Q: The target is a tetratricopeptide repeat protein from Cytophagales, possibly just one domain of it: MNTERIKLLEKFIAEDPDDAFSRYALALELSNDDPNKAVTILLALIKDNPQYVPTYYQVGLLLLDQNRLEEAKIILEQGIKTARLQNEHKAATELKQLFEELD

The starting binder is a nanobody, numbered sequentially rather than by an antibody scheme: QVQLVESGGGSVQAGGSLRLSCAASGYGNYPFDVAWFRQAPGKGDERVAVIKPSGKTTNYADSVKGRFTISQDNAKNTVYLQMNSLKPEDTALYYCASNGVHPNPSAYVNWGQGTQVTVSS

Computed backbone of the complex, before any changes:
Amino acid sequence: MNTERIKLLEKFIAEDPDDAFSRYALALELSNDDPNKAVTILLALIKDNPQYVPTYYQVGLLLLDQNRLEEAKIILEQGIKTARLQNEHKAATELKQLFEELD
Amino acid sequence: QVQLVESGGGSVQAGGSLRLSCAASGYGNYPFDVAWFRQAPGKGDERVAVIKPSGKTTNYADSVKGRFTISQDNAKNTVYLQMNSLKPEDTALYYCASNGVHPNPSAYVNWGQGTQVTVSS
């Protein structure tokens, strides 16, 4: 966990709450030491910016690590659909591969 | 592993131009967004510009609007920051960061080391 980077990202988010880049990056900095907060941030990011494709893969992994399989499946299905709609086909493939590991 | 390497920094007179590069390796053909940041002496960091993976959405800090342009060359996995009409207050360490969607290392945020820009009067 990088405390200086966390403070920087929190500053950027305070200045621009719509900054999906910084919100995603903050969740990743927290994911090892505070995975519940990381999940909370990523779920809120999905709510606020559902078209930000990186979010779906990362929250899917964190939910899977917490043995929250049904939630992970729902999030990953949404991510696959979103990635395809945005022509992010490589991302859609990666999301689908993770989704299929749950079945 | 994913790596970001900045280049193109240097010293320039006020009014001049520089083009910074943020070269990404390890992403392959995966999409990634890039943000440029700067840290001036005695000031906190500022997010200067962001470009989305498609290259269609950009955002700029008010301090650089109209002078800086962010762009990308996906064939080279490189994001550029064209800096025109440079001012002494643009003097800073400029660094890039990227988010990717990718299993393992590219799912993480990656941070560059930075390149120094010095603008003299």

How does it sit?

A: All structures and binding outcomes here are computed, not measured. The nanobody's CDR3 lies across target helices, touching Phe21, Tyr24, Leu28 and Pro54. Its CDR1 residues Asp33 and Ala35 and framework Phe37 also meet target Phe21. Framework Trp111 rests against target Arg5 and Leu9, and Arg47 forms salt bridges with target Asp16 and Asp19.

Q: Binder Tyr108, in CDR3, rests against target Leu28. Is the Y108K variant a weaker or stronger partner?

A: Stronger, the predictions say, so it becomes the best design so far. Lys108 only grazes Leu28, and binder Val109 loses target Tyr24, so the contacts don't explain the gain.

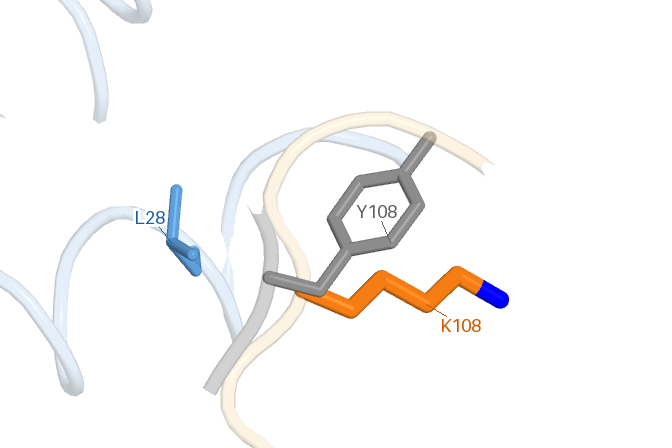
Y108K beside target Leu28, with the old side chain gray, the new one orange and target residues blue. Only one of the repeated predictions is pictured each time, with dashes for its possible hydrogen bonds; the text follows the consensus of the predictions, so the two can differ.

Q: Binder Lys52, in CDR2, grazes target Gln51. Asn99, in CDR3, touches target Tyr24 and hydrogen-bonds to Tyr52 and the Phe21 backbone. Does K52N/N99W make the association less stable?

A: Yes, predicted stability falls. Asn52 has no lasting contact. Trp99 reaches Leu28 and keeps the Tyr52 bond but loses the backbone one. Its bulk may fit poorly, though either replacement could be responsible.

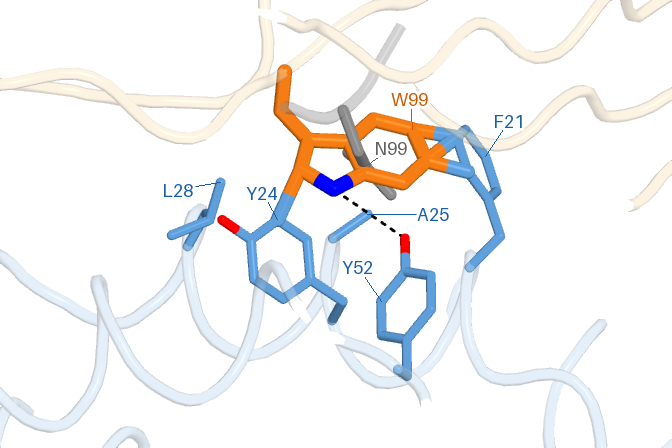
N99W among target Phe21, Tyr24, Leu28 and Tyr52.

Q: Binder Ala107, in CDR3, skims target Leu28 and Gln58, and Asn99 sits against Phe21 and Tyr24. With N99W/A107Y, do we lose affinity?

A: Yes, predicted affinity falls. The complex is too uncertain to assign new contacts. Both losing pairs share Trp99, which casts suspicion on it without isolating it.

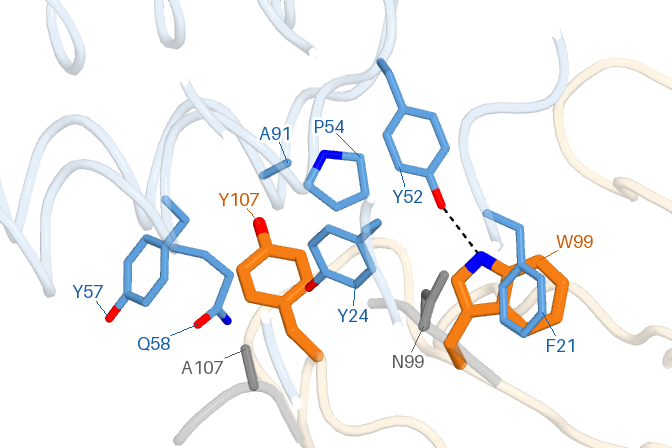
N99W/A107Y with target Phe21, Tyr24, Tyr57 and Gln58.

Q: Binder Tyr30, in CDR1, touches target Lys90 and hydrogen-bonds to Glu94, while Asn99 bonds to Phe21 and Tyr52. Does Y30S/N99A improve complementarity?

A: No, modelled binding is about unchanged, and the pair isn't kept. Ser30 only brushes Lys90 and Glu94, and Ala99 retains just Tyr24. The lost hydrogen bonds seem dispensable.

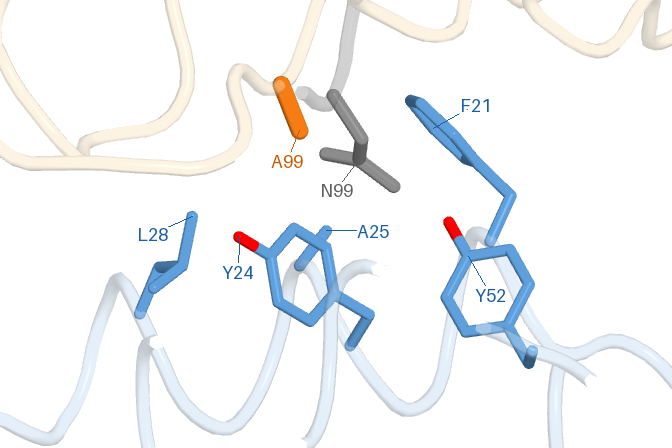
N99A near target Phe21, Tyr24 and Tyr52.

Q: Binder Val101, in CDR3, touches target Pro54, and Lys108 grazes Leu28. What happens with V101T/K108S?

A: Predicted binding hardly moves, so we keep the previous design. Thr101, shaped much like valine, still meets Pro54, and Ser108 still grazes Leu28. Lysine's charge appears unnecessary at 108.

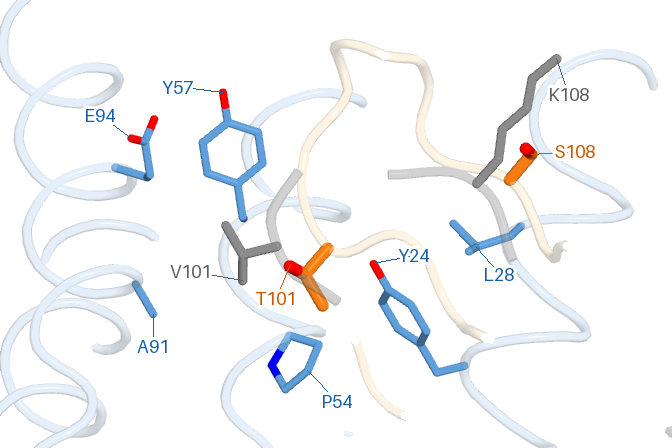
V101T/K108S with target Leu28 and Pro54.

Q: In CDR3, Gly100 lightly touches target Tyr24 and Pro54, and Pro105 has no lasting contact. G100D/P105R: good or bad for binding?

A: Good: predicted affinity rises, and both join Y108K in the best design so far. Asp100 makes a backbone hydrogen bond to Tyr24. Arg105 lies along target Leu61 and forms a salt bridge with Glu101, plausibly suiting both with its long stem and charged tip. This trial can't divide the credit.

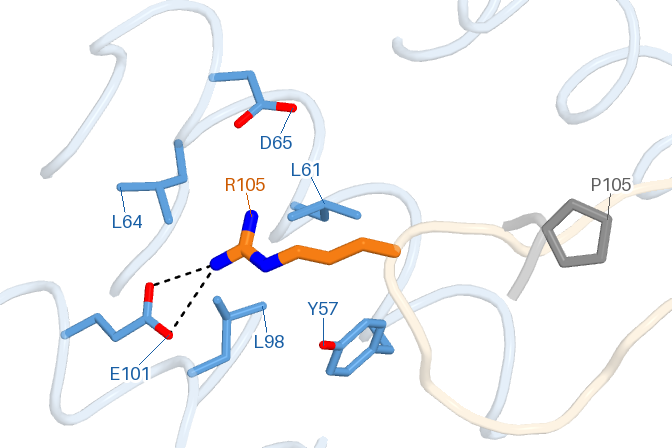
P105R near target Leu61 and Glu101, with the old binder laid onto the new pose.

Q: Binder Ala107 still skims target Leu28 and Gln58. Is the A107P variant a weaker or stronger partner?

A: Neither, by prediction, and it isn't kept. Pro107 sits more snugly against both, but binder Tyr30 and Pro103 lose contacts, perhaps offsetting that.

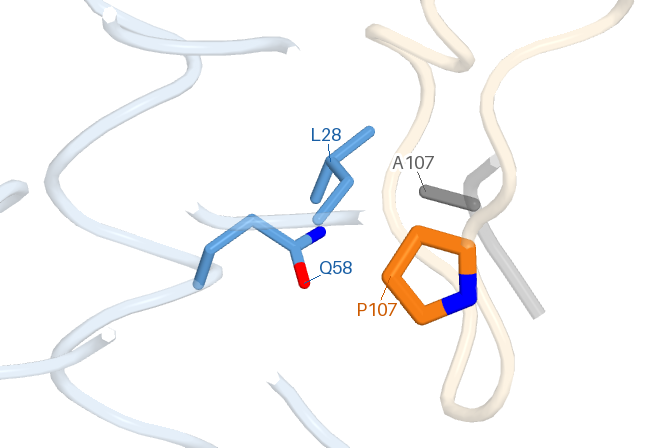
A107P beside target Leu28 and Gln58.

Q: Binder Ser98, in CDR3, brushes target Phe21, and Val101 touches Pro54. Does S98D/V101Y make the association less stable?

A: Yes, far less stable in the prediction. Asp98 still brushes Phe21 and Tyr101 adds target Ala91, but binder Asn104 loses its backbone hydrogen bond to Gln58. Either a charge beside Phe21 or a bulky ring at 101 might displace the loop.

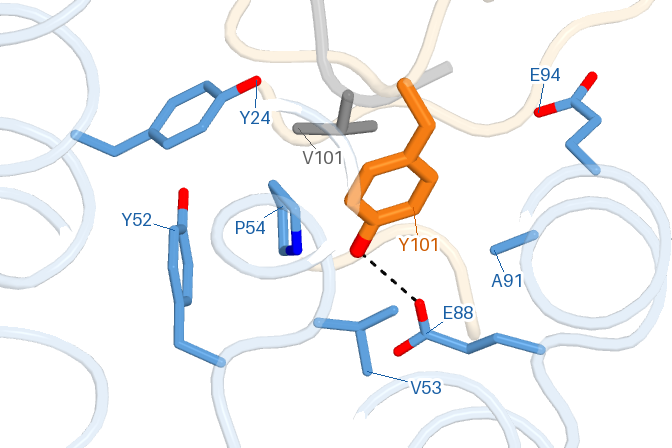
V101Y near target Tyr24, Pro54 and Ala91.

Q: Binder Asn99 now touches target Phe21, Tyr24 and Ala25, still bonding to the Phe21 backbone. With N99A alone, do we lose affinity?

A: No, predicted affinity holds, though without a gain Asn99 stays. Ala99 touches Phe21 and Tyr24 without the hydrogen bond. If tryptophan hurt here earlier, size is a likelier cause than that missing bond.

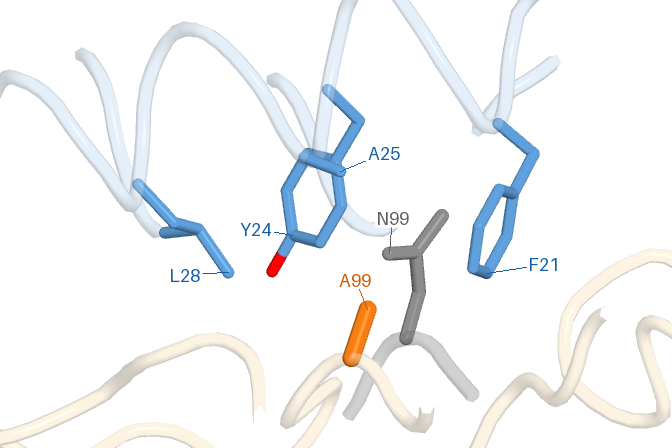
N99A with target Phe21, Tyr24 and Ala25.

Q: Binder Val34, in CDR1, grazes target Phe21, and Arg105 engages Leu61 and Glu101. Does V34D/R105N improve complementarity?

A: No, modelled binding worsens. Asp34 still grazes Phe21, while Asn105 loses both partners. The lost salt bridge may matter, but so may a charge at 34, which usually faces a nanobody's core.

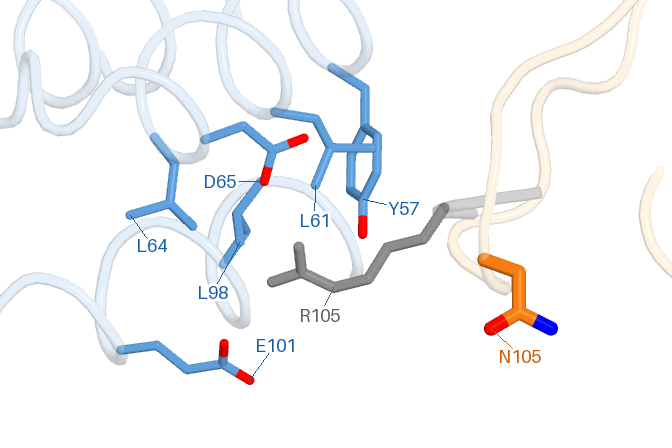
R105N near target Leu61 and Glu101.

Q: Binder Asp33 touches target Phe21 and hydrogen-bonds to Tyr52. Val109, in CDR3, nestles against Ala25, Leu28 and Glu29. What happens with D33T/V109A?

A: Predicted binding gets much weaker, and no reliable arrangement emerges. Shrinking Val109 could leave a gap, and threonine might not replace aspartate's hydrogen bond, but neither effect is isolated.

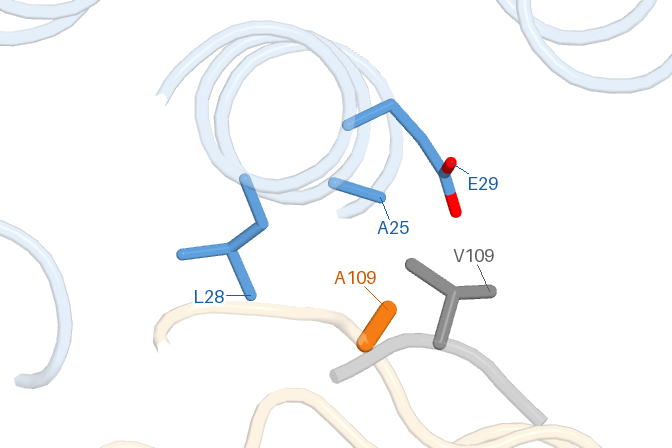
V109A with target Ala25, Leu28 and Glu29.

Q: Binder Arg105 engages target Leu61 and Glu101, and Ala107 skims Leu28 and Gln58. R105V/A107T: good or bad for binding?

A: Bad: predicted binding drops sharply. Val105 makes no lasting contact, Thr107 touches the target only lightly, and binder Asn104 loses its bond to Gln58. Valine probably lacks the reach and charge needed, though threonine may contribute.

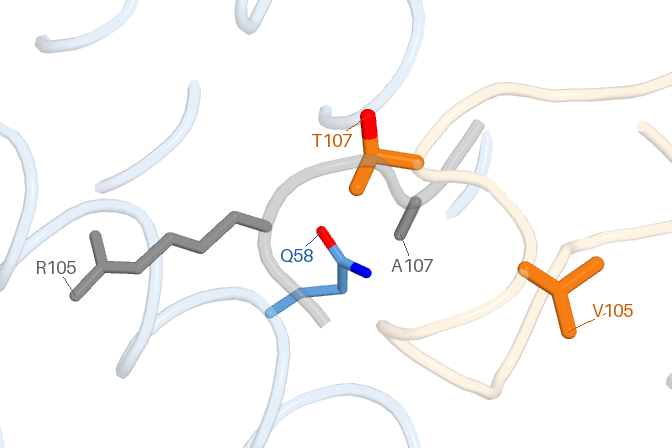
R105V/A107T near target Gln58, with the old binder laid onto the new pose.

Q: Take Arg105 by itself, with its target partners Leu61 and Glu101. Is the R105F variant a weaker or stronger partner?

A: Much weaker, the predictions say. Phe105 keeps Leu61 but cannot form the salt bridge, and binder Asp100 and Asn104 lose their backbone hydrogen bonds. This single replacement suggests that hydrophobic contact is insufficient and that arginine helps hold the loop in place.

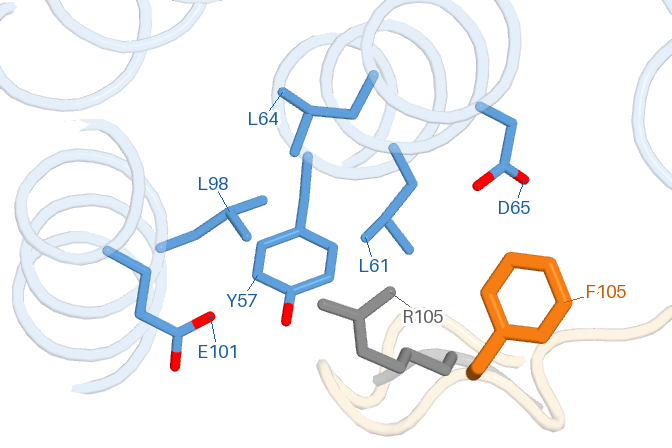
R105F beside target Leu61 and Glu101.

Q: Binder Asn104, in CDR3, has a backbone hydrogen bond to target Gln58, and Ala107 skims Leu28 and Gln58. Does N104A/A107V make the association less stable?

A: Yes, predicted stability falls steeply. Val107 presses closer to both, but Ala104 merely brushes Leu61, and the Gln58 bond and Arg105's salt bridge disappear. Either replacement might reshape the loop.

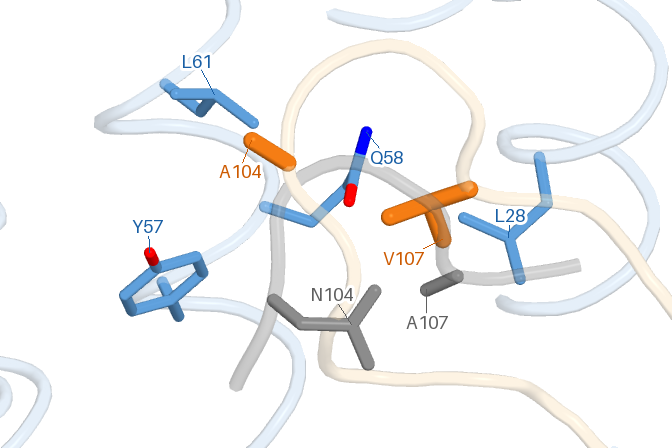
N104A/A107V with target Leu28, Gln58 and Leu61.

Q: Binder Val109 sits against target Ala25, Leu28 and Glu29. With V109H, do we lose affinity?

A: Yes, predicted affinity falls a long way. His109 keeps those neighbours and adds Phe21, but binder Trp111 loses target Leu8 and its hydrogen bond to Glu29. A larger, polar ring probably fits this mostly hydrophobic spot poorly.

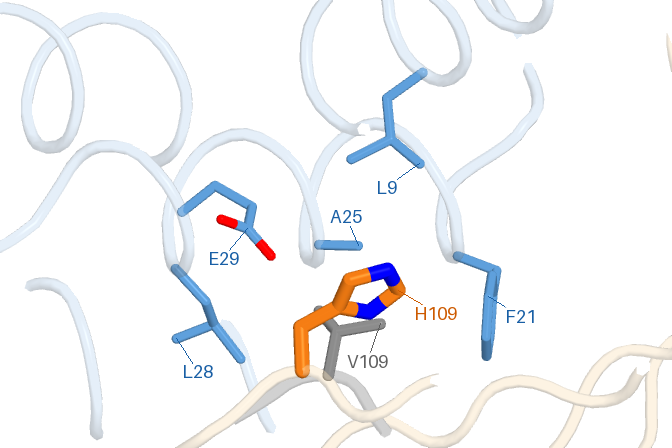
V109H among target Phe21, Ala25, Leu28 and Glu29.

Q: Binder Lys56, in CDR2, has no lasting contact, and His102, in CDR3, grazes target Lys90 and Glu94. Does K56G/H102G improve complementarity?

A: Yes, modelled binding improves, and both are kept. Gly56 stays clear of the target, Gly102 brushes Gln58, and binder Asp33 gains contact with target Tyr52. Glycine may let a loop settle more easily, but the contacts offer little explanation.

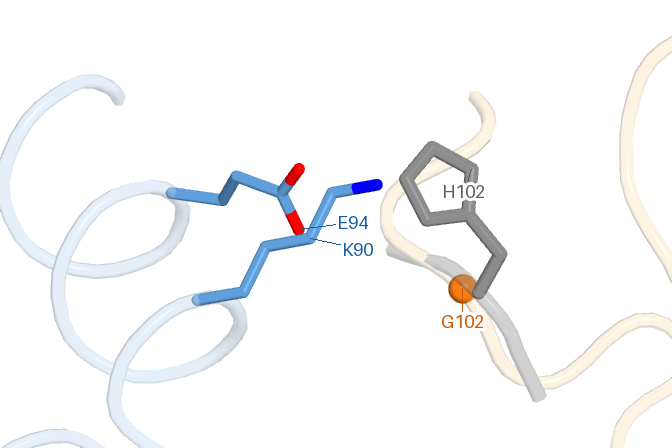
H102G near target Lys90 and Glu94.

Q: Which design comes out best overall?

A: The one carrying K56G/G100D/H102G/P105R/Y108K, predicted to bind far better than the start, with a confidently modelled interface: QVQLVESGGGSVQAGGSLRLSCAASGYGNYPFDVAWFRQAPGKGDERVAVIKPSGGTTNYADSVKGRFTISQDNAKNTVYLQMNSLKPEDTALYYCASNDVGPNRSAKVNWGQGTQVTVSS

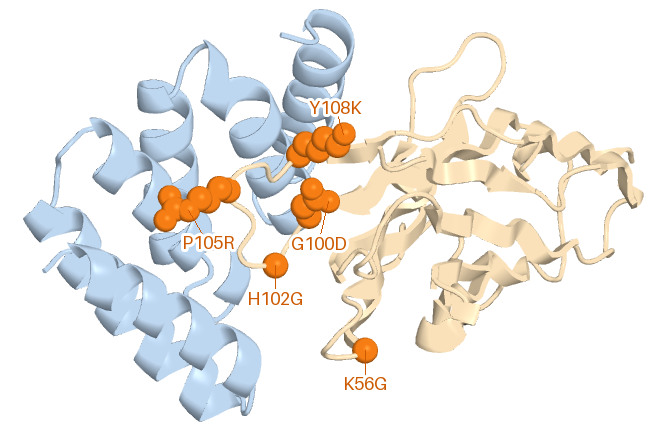
The final complex, target pale blue and binder pale orange, with side chains that differ from the start as orange spheres.

Q: So what does this target want from a binder?

A: The predictions favor a long, positive side chain at binder position 105, where arginine spans target Leu61 and Glu101, and a compact hydrophobic one at 109, where valine meets Ala25, Leu28 and Glu29. Single replacements support both. They also favor keeping Asp33 and Asn104 and including Asp100, Gly56 and Gly102, though these were only changed in pairs. Framework Phe37 and Trp111 cover hydrophobic target residues and Arg47 pairs with the acidic loop, but their importance is untested.

Modest side chains suit the rest of CDR3: asparagine or alanine at 99, valine or threonine at 101, alanine or proline at 107, and lysine or serine rather than tyrosine at 108. The predictions argue against phenylalanine at 105 and histidine at 109 and, less surely, against large aromatics at 99, 101 or 107 and aspartate at 34 or 98. Extra contacts are no guarantee of better predicted binding, especially when they cost the loop its existing bonds.